The surface covered by this nanobody is largely nonpolar: one face of a helix, the loop that follows it and the neighbouring strands of a DUF1801 domain-containing protein from Bacilli. Binding has not been measured, and every structure and outcome here is a computed prediction.

Target sequence: MENEEVIAFIDNLGADWQVQLAKQLREMVHRTIPSVEERIQYKKPHFLKNGHYAAVISPSKDAIAFMIMNASGD

Starting nanobody: QVQLVESGGGLVQAGGSLRLSCAASGITGIIVIMAWYRQDPGKQRALVARITIFGIAKYDDSVKGRFTISRDNAKNTVHLQMNSLKPEDTAVYYCNADLFLSKTDYWGQGTQVTVSS

The two are predicted to dock like this:
């Protein structure tokens, strides 16, 4: 299921380049984690692999940070 | 500049094991996928195994249950544990990396694996 709040968050980023880069990052996450869960948490998109945090898109005024977490269950 | 360097190839008897390693250097972005390909004499390179940055692996049917791909994101390395080797596994093995938003893949120079009867 697509997450409308994540899509809306990305579409409302302040600069067109931020919108496009965030979309490319989200698409990459969906391509590489089957059935990925996503939600807005702490005012930014979070992506979960099997219930564990795997990645975060963290936009700021002049940048987008993409953070990758080792989402091991142990 | 991006470089991929393979190691761990060699000669082994059928039923034996080898562990291939590939180290990536000069990385200035996200390596989305790391993979191993192999090339039989006279044939095109074929995918053996691939693994995403999130640890999700896929294998060619001919190696499932015998080969295991793994990667260490902190070291930008990928490994291929090859067990129960067969003579038909004889090939040059190549490391491959697919970087986010790159127009081209990056390839290593290859390492020979020879499995004797």
């Amino acid at each position: 299921m697509e997450n409308e709040e994540v899509i809306a968050f990305i579409d409302n980023l302040g600069a067109d380049w931020q919108v496009q880069l965030a979309k490319q990052l989200r698409e990459m996450v969906h391509r590489t984690i089957p059935s990925v869960e996503e939600r807005i948490q702490y005012k930014k998109p979070h992506f979960l692999k099997n219930g564990h945090y795997a990645a975060v898109i963290s936009p700021s005024k002049d940048a987008i940070a993409f953070m990758i977490m080792n989402a091991s269950g142990d | 500049q991006v470089q991929l360097v393979e190691s761990g190839g060699g000669l082994v008897q059928a039923g034996g094991s080898l562990r291939l390693s590939c180290a990536a250097s000069g990385i200035t972005g996200i390596i989305v996928i790391m993979a191993w390909y192999r090339q039989d004499p006279g044939k095109q390179r074929a995918l053996v195994a691939r693994i995403t940055i999130f640890g999700i692996a896929k294998y060619d049917d001919s190696v499932k249950g015998r080969f295991t791909i793994s990667r260490d994101n902190a070291k930008n390395t990928v490994h291929l544990q090859m067990n129960s080797l067969k003579p038909e596994d004889t090939a040059v093995y190549y490391c491959n990396a697919d970087l986010f938003l790159s127009k081209t893949d990056y390839w290593g120079q290859g390492t020979q694996v020879t499995v004797s009867s």

Numbering runs sequentially along each chain, with no antibody scheme, and all swaps are in the binder. At the start, binder Val32 in CDR1 and Phe100 and Leu101 in CDR3 lie against the target helix. Binder Ile30 in CDR1 reaches a strand, while Thr52, Ile53, Phe54 and Ile56 in CDR2 cover the end of the helix, the loop and the strands. Each trial is built on and compared with the best design so far, called the reference.

Q: In trial 1, what does V32A/G55R/L99I do?

A: The variant is predicted to bind more tightly and becomes the reference. Binder Ala32 rests on target Met28, as valine did. Arg55 grazes target Ala71 and Ser72, where glycine had no lasting contact, and neither leucine nor isoleucine at binder position 99 engages the target steadily. Elsewhere, binder Thr52 gains a hydrogen bond to the backbone of target Thr32, and binder Asp98 gains a salt bridge with target Arg31. The loops may be settling differently, but this trial cannot credit any single swap.

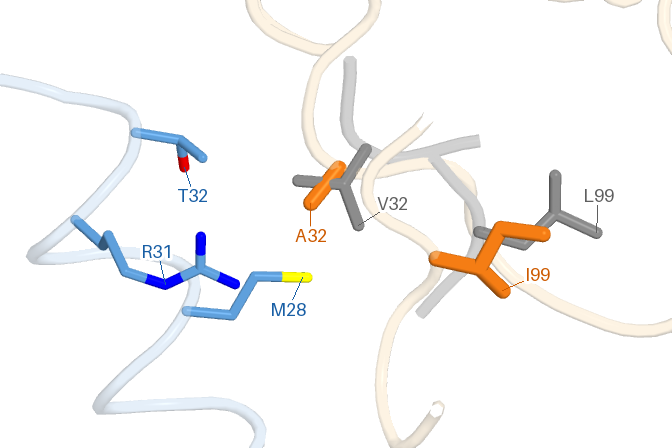
V32A and L99I near target Met28, Arg31 and Thr32, with old side chains in gray, new ones in orange and target residues in blue. These views use one predicted model apiece and draw its polar contacts as dashes; the discussion ignores those that don't recur across predictions.

Q: How does T52V/F54L/F100G fare in trial 2?

A: Predicted affinity is far lower, and the nanobody cannot be placed reliably. In the reference, binder Phe54 sits among target Thr32, Ile33, Ala54, Ala55, Phe66 and Ile68, while binder Phe100 covers target Leu21, Gln24, Leu25 and Met28. The swaps remove both rings along with the hydroxyl of binder Thr52, and any of these losses could matter.

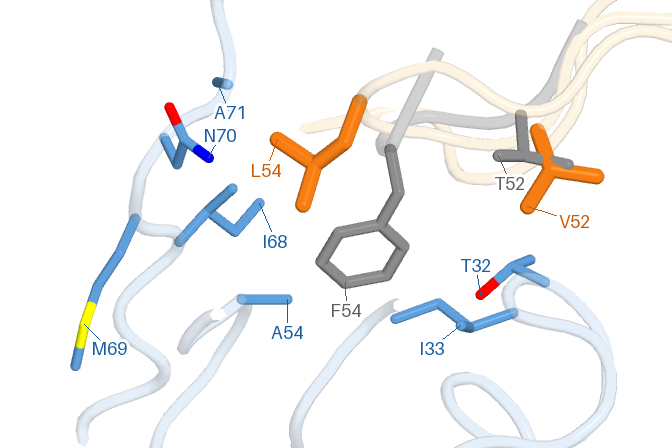
F54L and T52V, overlaid on the reference pose, near target Thr32, Ile33, Ala54 and Ile68.

Q: What follows from I53V/F54M/F100Y in trial 3?

A: This is a much poorer predicted binder, with no dependable bound arrangement. Valine shortens the side chain that met target Ile68, methionine replaces a rigid ring with a flexible chain, and tyrosine adds a hydroxyl to the ring that faced the target helix. Each swap looks mild, yet together they may spoil a close fit.

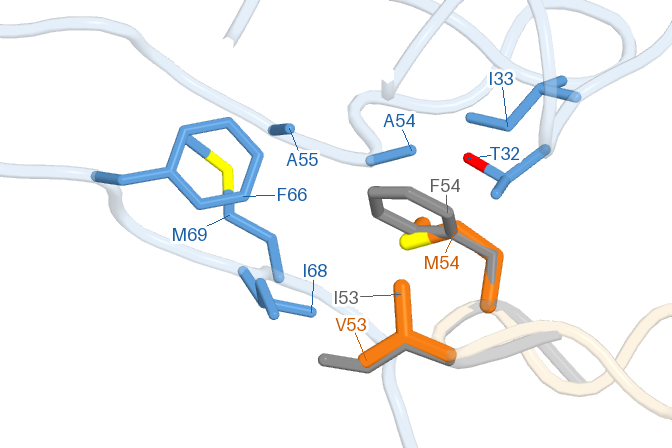
F54M and I53V, overlaid on the reference pose, near target Ile33, Phe66 and Ile68.

Q: Trial 4 makes L101I alone. What happens?

A: The variant is predicted to bind much more weakly. Binder Leu101 lies against target Gln24, whereas isoleucine only brushes target Leu21. The side chains are equal in size and similarly nonpolar, so shape is the likely cause: isoleucine branches closer to the backbone.

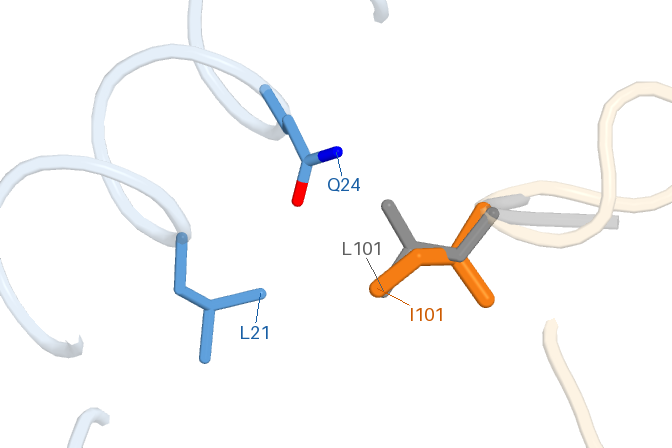
L101I beside target Leu21 and Gln24.

Q: What is the effect of A32D/F54H/D98L in trial 5?

A: Predicted affinity is much lower, and no trustworthy complex emerges. Aspartate puts a charge where binder Ala32 met target Met28, histidine makes the CDR2 ring smaller and more polar, and leucine cannot form a salt bridge with target Arg31. Their separate costs are unknown.

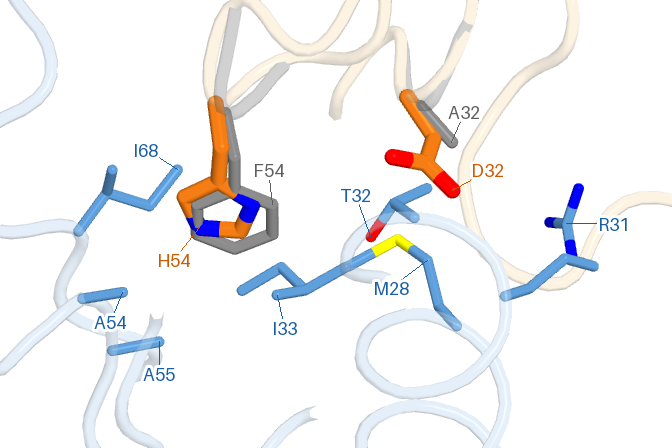
F54H and A32D, overlaid on the reference pose, near target Met28, Thr32 and Ile68.

Q: How does trial 6, I30T, compare with the reference?

A: It is a far poorer predicted binder. Binder Ile30 spans target Met28 on the helix and Phe66 on a strand, but threonine keeps only a faint touch on Met28. A shorter side chain with a hydroxyl seems ill suited to bridging these nonpolar groups.

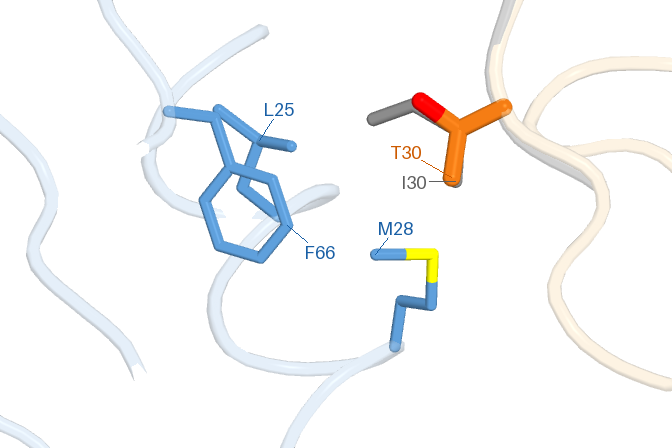
I30T beside target Leu25, Met28 and Phe66.

Q: What does D98Y do in trial 7?

A: Predicted affinity is lower. The salt bridge from binder Asp98 to target Arg31 gives way to a glancing contact from uncharged tyrosine. Binder Arg55 picks up a salt bridge with target Asp74, which apparently does not make up the loss.

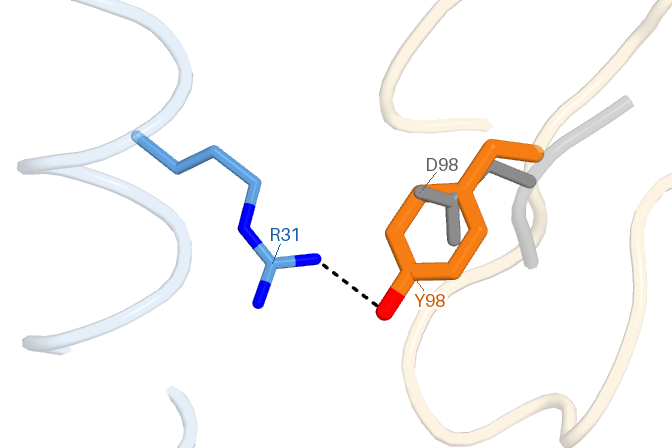
D98Y beside target Arg31.

Q: Trial 8 brings in F100D. What is the result?

A: The nanobody is predicted to bind far more weakly, and its position on the target becomes uncertain. Phenylalanine offered a broad nonpolar face to target Leu21, Leu25 and Met28. Aspartate is small and costly to strip of water, so it probably cannot stand in for the ring.

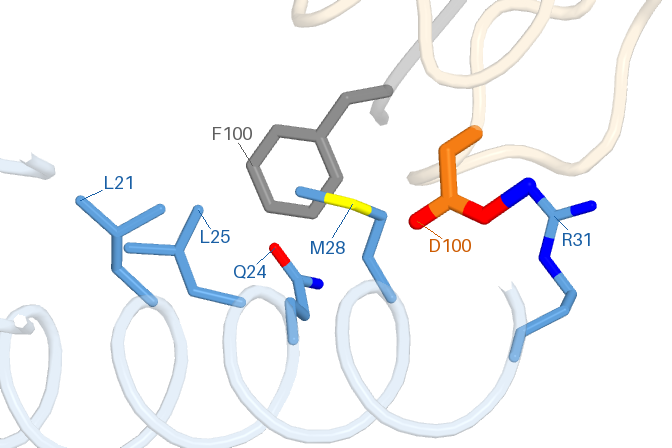
F100D beside target Leu21, Gln24, Leu25 and Met28.

Q: What comes of D98P in trial 9?

A: The result is a much poorer predicted binder, with no reliable placement. Proline gives up the charge that paired with target Arg31. It also restricts the backbone and lacks an amide hydrogen, so it may distort the base of CDR3, which could explain why it costs more than tyrosine.

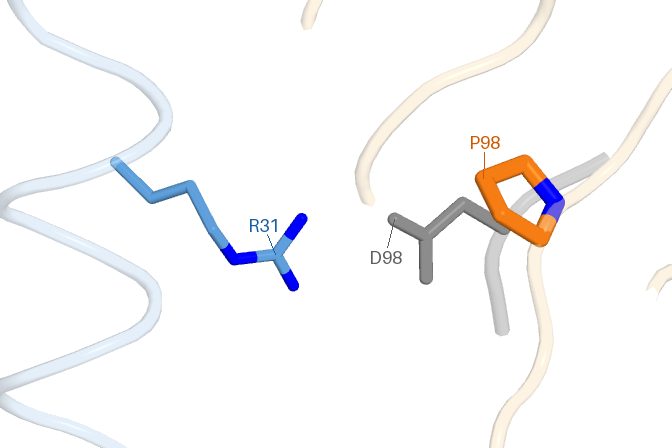
D98P, overlaid on the reference pose, near target Arg31.

Q: In trial 10, what does R55G change?

A: Predicted affinity is about the same, and the reference keeps Arg55. Returning to glycine removes only light contact with target Ala71 and Ser72. This suggests that the gain in trial 1 owes more to V32A, L99I or both.

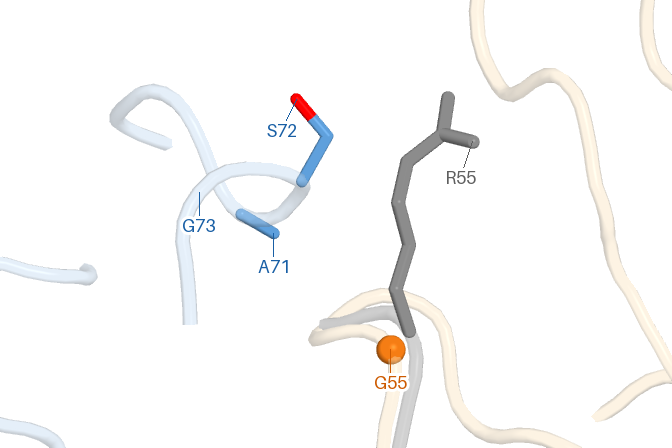
R55G beside target Ala71, Ser72 and Gly73.

Q: How does I30G/A32L/F100R fare in trial 11?

A: It is predicted to bind much more weakly, and the modelled complex is too uncertain to read. All these binder positions touch target Met28 in the reference. Glycine removes a side chain, leucine adds bulk and arginine brings charge to a nonpolar patch, but their effects cannot be separated.

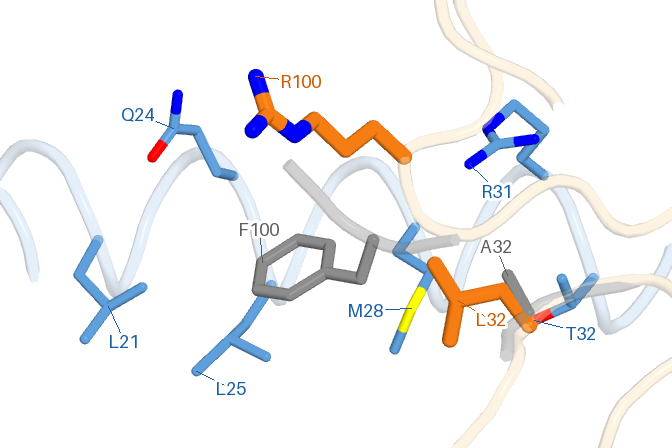
F100R and A32L, overlaid on the reference pose, near target Leu21, Leu25 and Met28.

Q: Trial 12 combines F54W/R55K/I56V. What happens?

A: Predicted affinity is far lower. Binder Trp54 still meets target Thr32, Ile33, Ala54 and Ile68, but loses Ala55, Phe66 and the backbone hydrogen bond to Lys49. Binder Val56 keeps target Pro34 while losing Ile33 and Lys49, and binder Lys55 only skims target Ala71, Gly73 and Asp74. Binder Ile30 gains contact with target Ile68. The larger ring may unseat CDR2, although this trial does not isolate it.

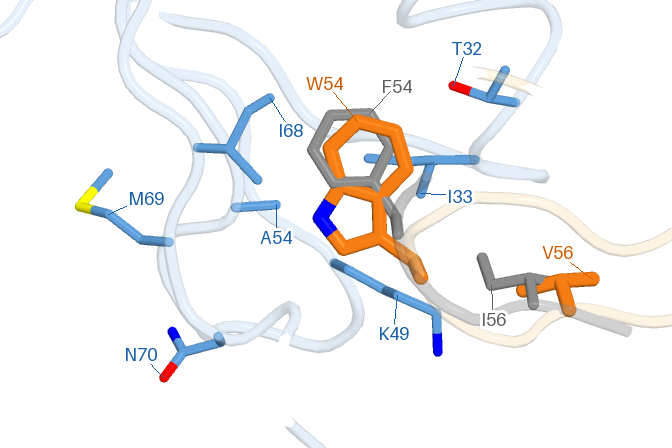
F54W and I56V beside target Thr32, Ile33, Lys49 and Ile68.

Q: What follows from I30F/R55Y/L101I in trial 13?

A: The variant is a far poorer predicted binder. Binder Phe30 keeps target Phe66 and trades Met28 for Leu25. Where arginine made only light contact, binder Tyr55 lies against target Gly73 and hydrogen bonds to the backbone there and at Ala71. Binder Ile101 loses target Gln24. L101I is costly alone in trial 4 and may be enough to explain this result, despite the new hydrogen bonds.

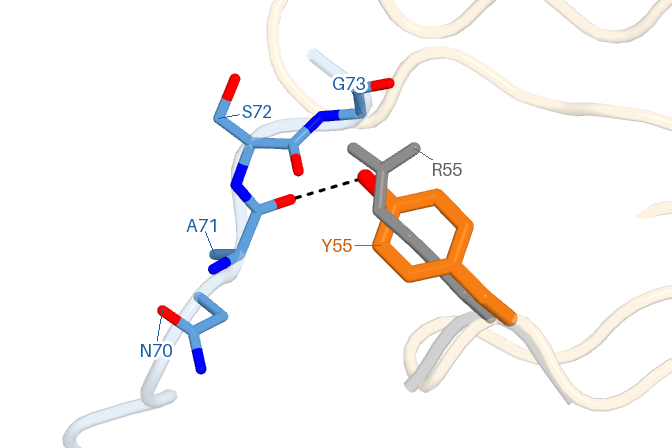
R55Y beside target Asn70, Ala71, Ser72 and Gly73.

Q: What is the effect of F100L in trial 14?

A: The design is predicted to bind much more weakly. Leucine retains target Gln24, Leu25 and Met28 but no longer reaches Leu21. In CDR2, binder Thr52 and Phe54 lose their hydrogen bonds, and binder Ile56 leaves target Pro34. Nonpolar character alone seems insufficient here, and the ring may help to seat the whole nanobody.

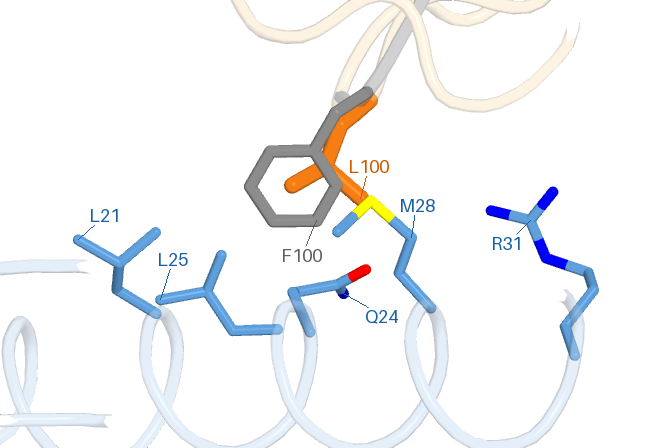
F100L beside target Leu21, Gln24, Leu25 and Met28.

Q: Trial 15 makes I56V alone. What is the result?

A: Predicted affinity is higher, and this variant becomes the reference. Binder Val56 stays against target Pro34 and Lys49 and gives up the contact that isoleucine made with target Ile33. The contacts do not explain the gain. The result does point to F54W or R55K, alone or in combination, as the likelier source of the loss in trial 12.

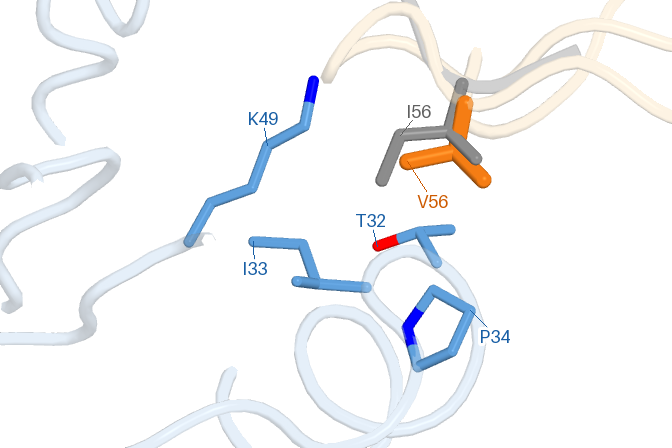
I56V beside target Thr32, Ile33, Pro34 and Lys49.

Q: How does I33L/T52A/D98V fare in trial 16?

A: It is a much poorer predicted binder, with no convincing docked position. In the reference, binder Ile33 only grazes target Arg31 and Thr32. Alanine removes the hydroxyl of binder Thr52, which bonded to the target backbone, and valine removes the charge paired with target Arg31. These polar losses are plausible causes, though I33L may contribute.

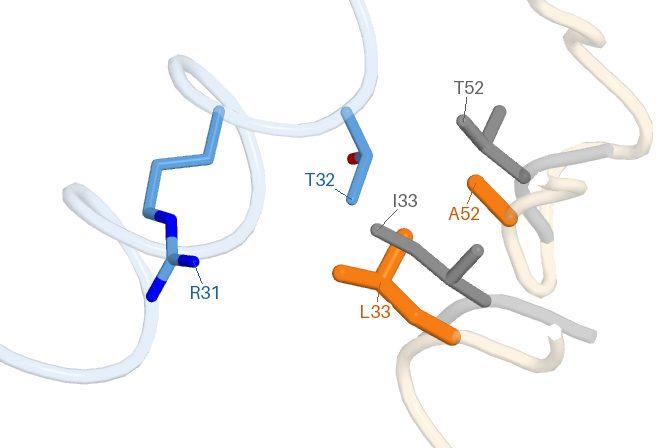
T52A and I33L beside target Arg31 and Thr32.

Q: In trial 17, what does D98E do?

A: Predicted affinity is essentially unchanged, so the reference keeps Asp98. Glutamate preserves the salt bridge with target Arg31 despite its extra length. Set beside the tyrosine and proline results, this suggests that negative charge matters more here than exact reach.

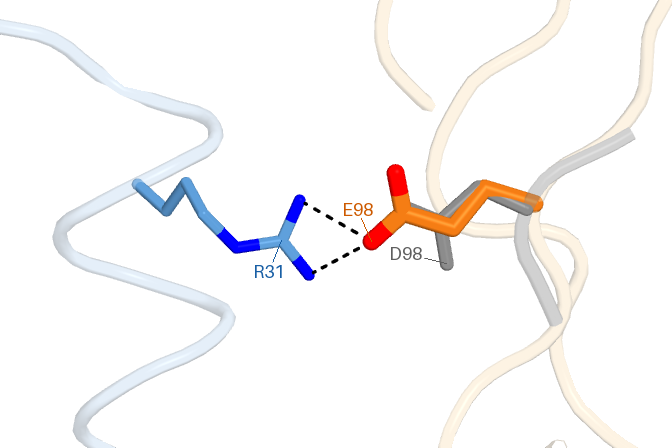
D98E beside target Arg31.

The best design overall comes from trial 15 and carries V32A/G55R/I56V/L99I. It is predicted to bind far more tightly than the starting nanobody, with moderate confidence in the modelled interface.

Final sequence: QVQLVESGGGLVQAGGSLRLSCAASGITGIIAIMAWYRQDPGKQRALVARITIFRVAKYDDSVKGRFTISRDNAKNTVHLQMNSLKPEDTAVYYCNADIFLSKTDYWGQGTQVTVSS

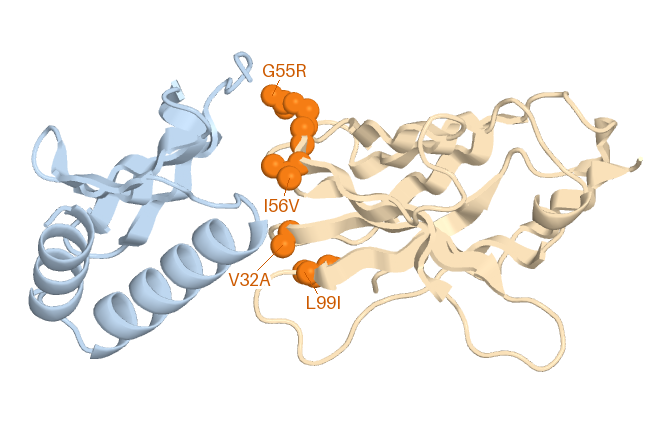
The whole final complex, with the target in pale blue, the binder in pale orange and the side chains that differ from the start as orange spheres.

For this target, the predictions favor closely fitted nonpolar side chains supported by a few polar links. On the target helix, they favor phenylalanine at binder position 100 and leucine at 101, with binder Ile30 bridging target Met28 and Phe66. Between the helix and the strands, the best design keeps binder Phe54, flanked by Ile53 and the hydrogen-bonding Thr52, although these positions are changed only alongside others. Binder position 98 does best with aspartate or glutamate facing target Arg31, and position 56 does better with valine than isoleucine beside target Pro34 and Lys49. Binder Ala32 and Ile99 are worth keeping together, while position 55 accepts arginine or glycine.

The predictions argue against shorter polar or charged side chains on the nonpolar patch, against removing the acid at binder position 98, and against assuming that a similar side chain is safe, since even L101I and F100L give far lower predicted affinity.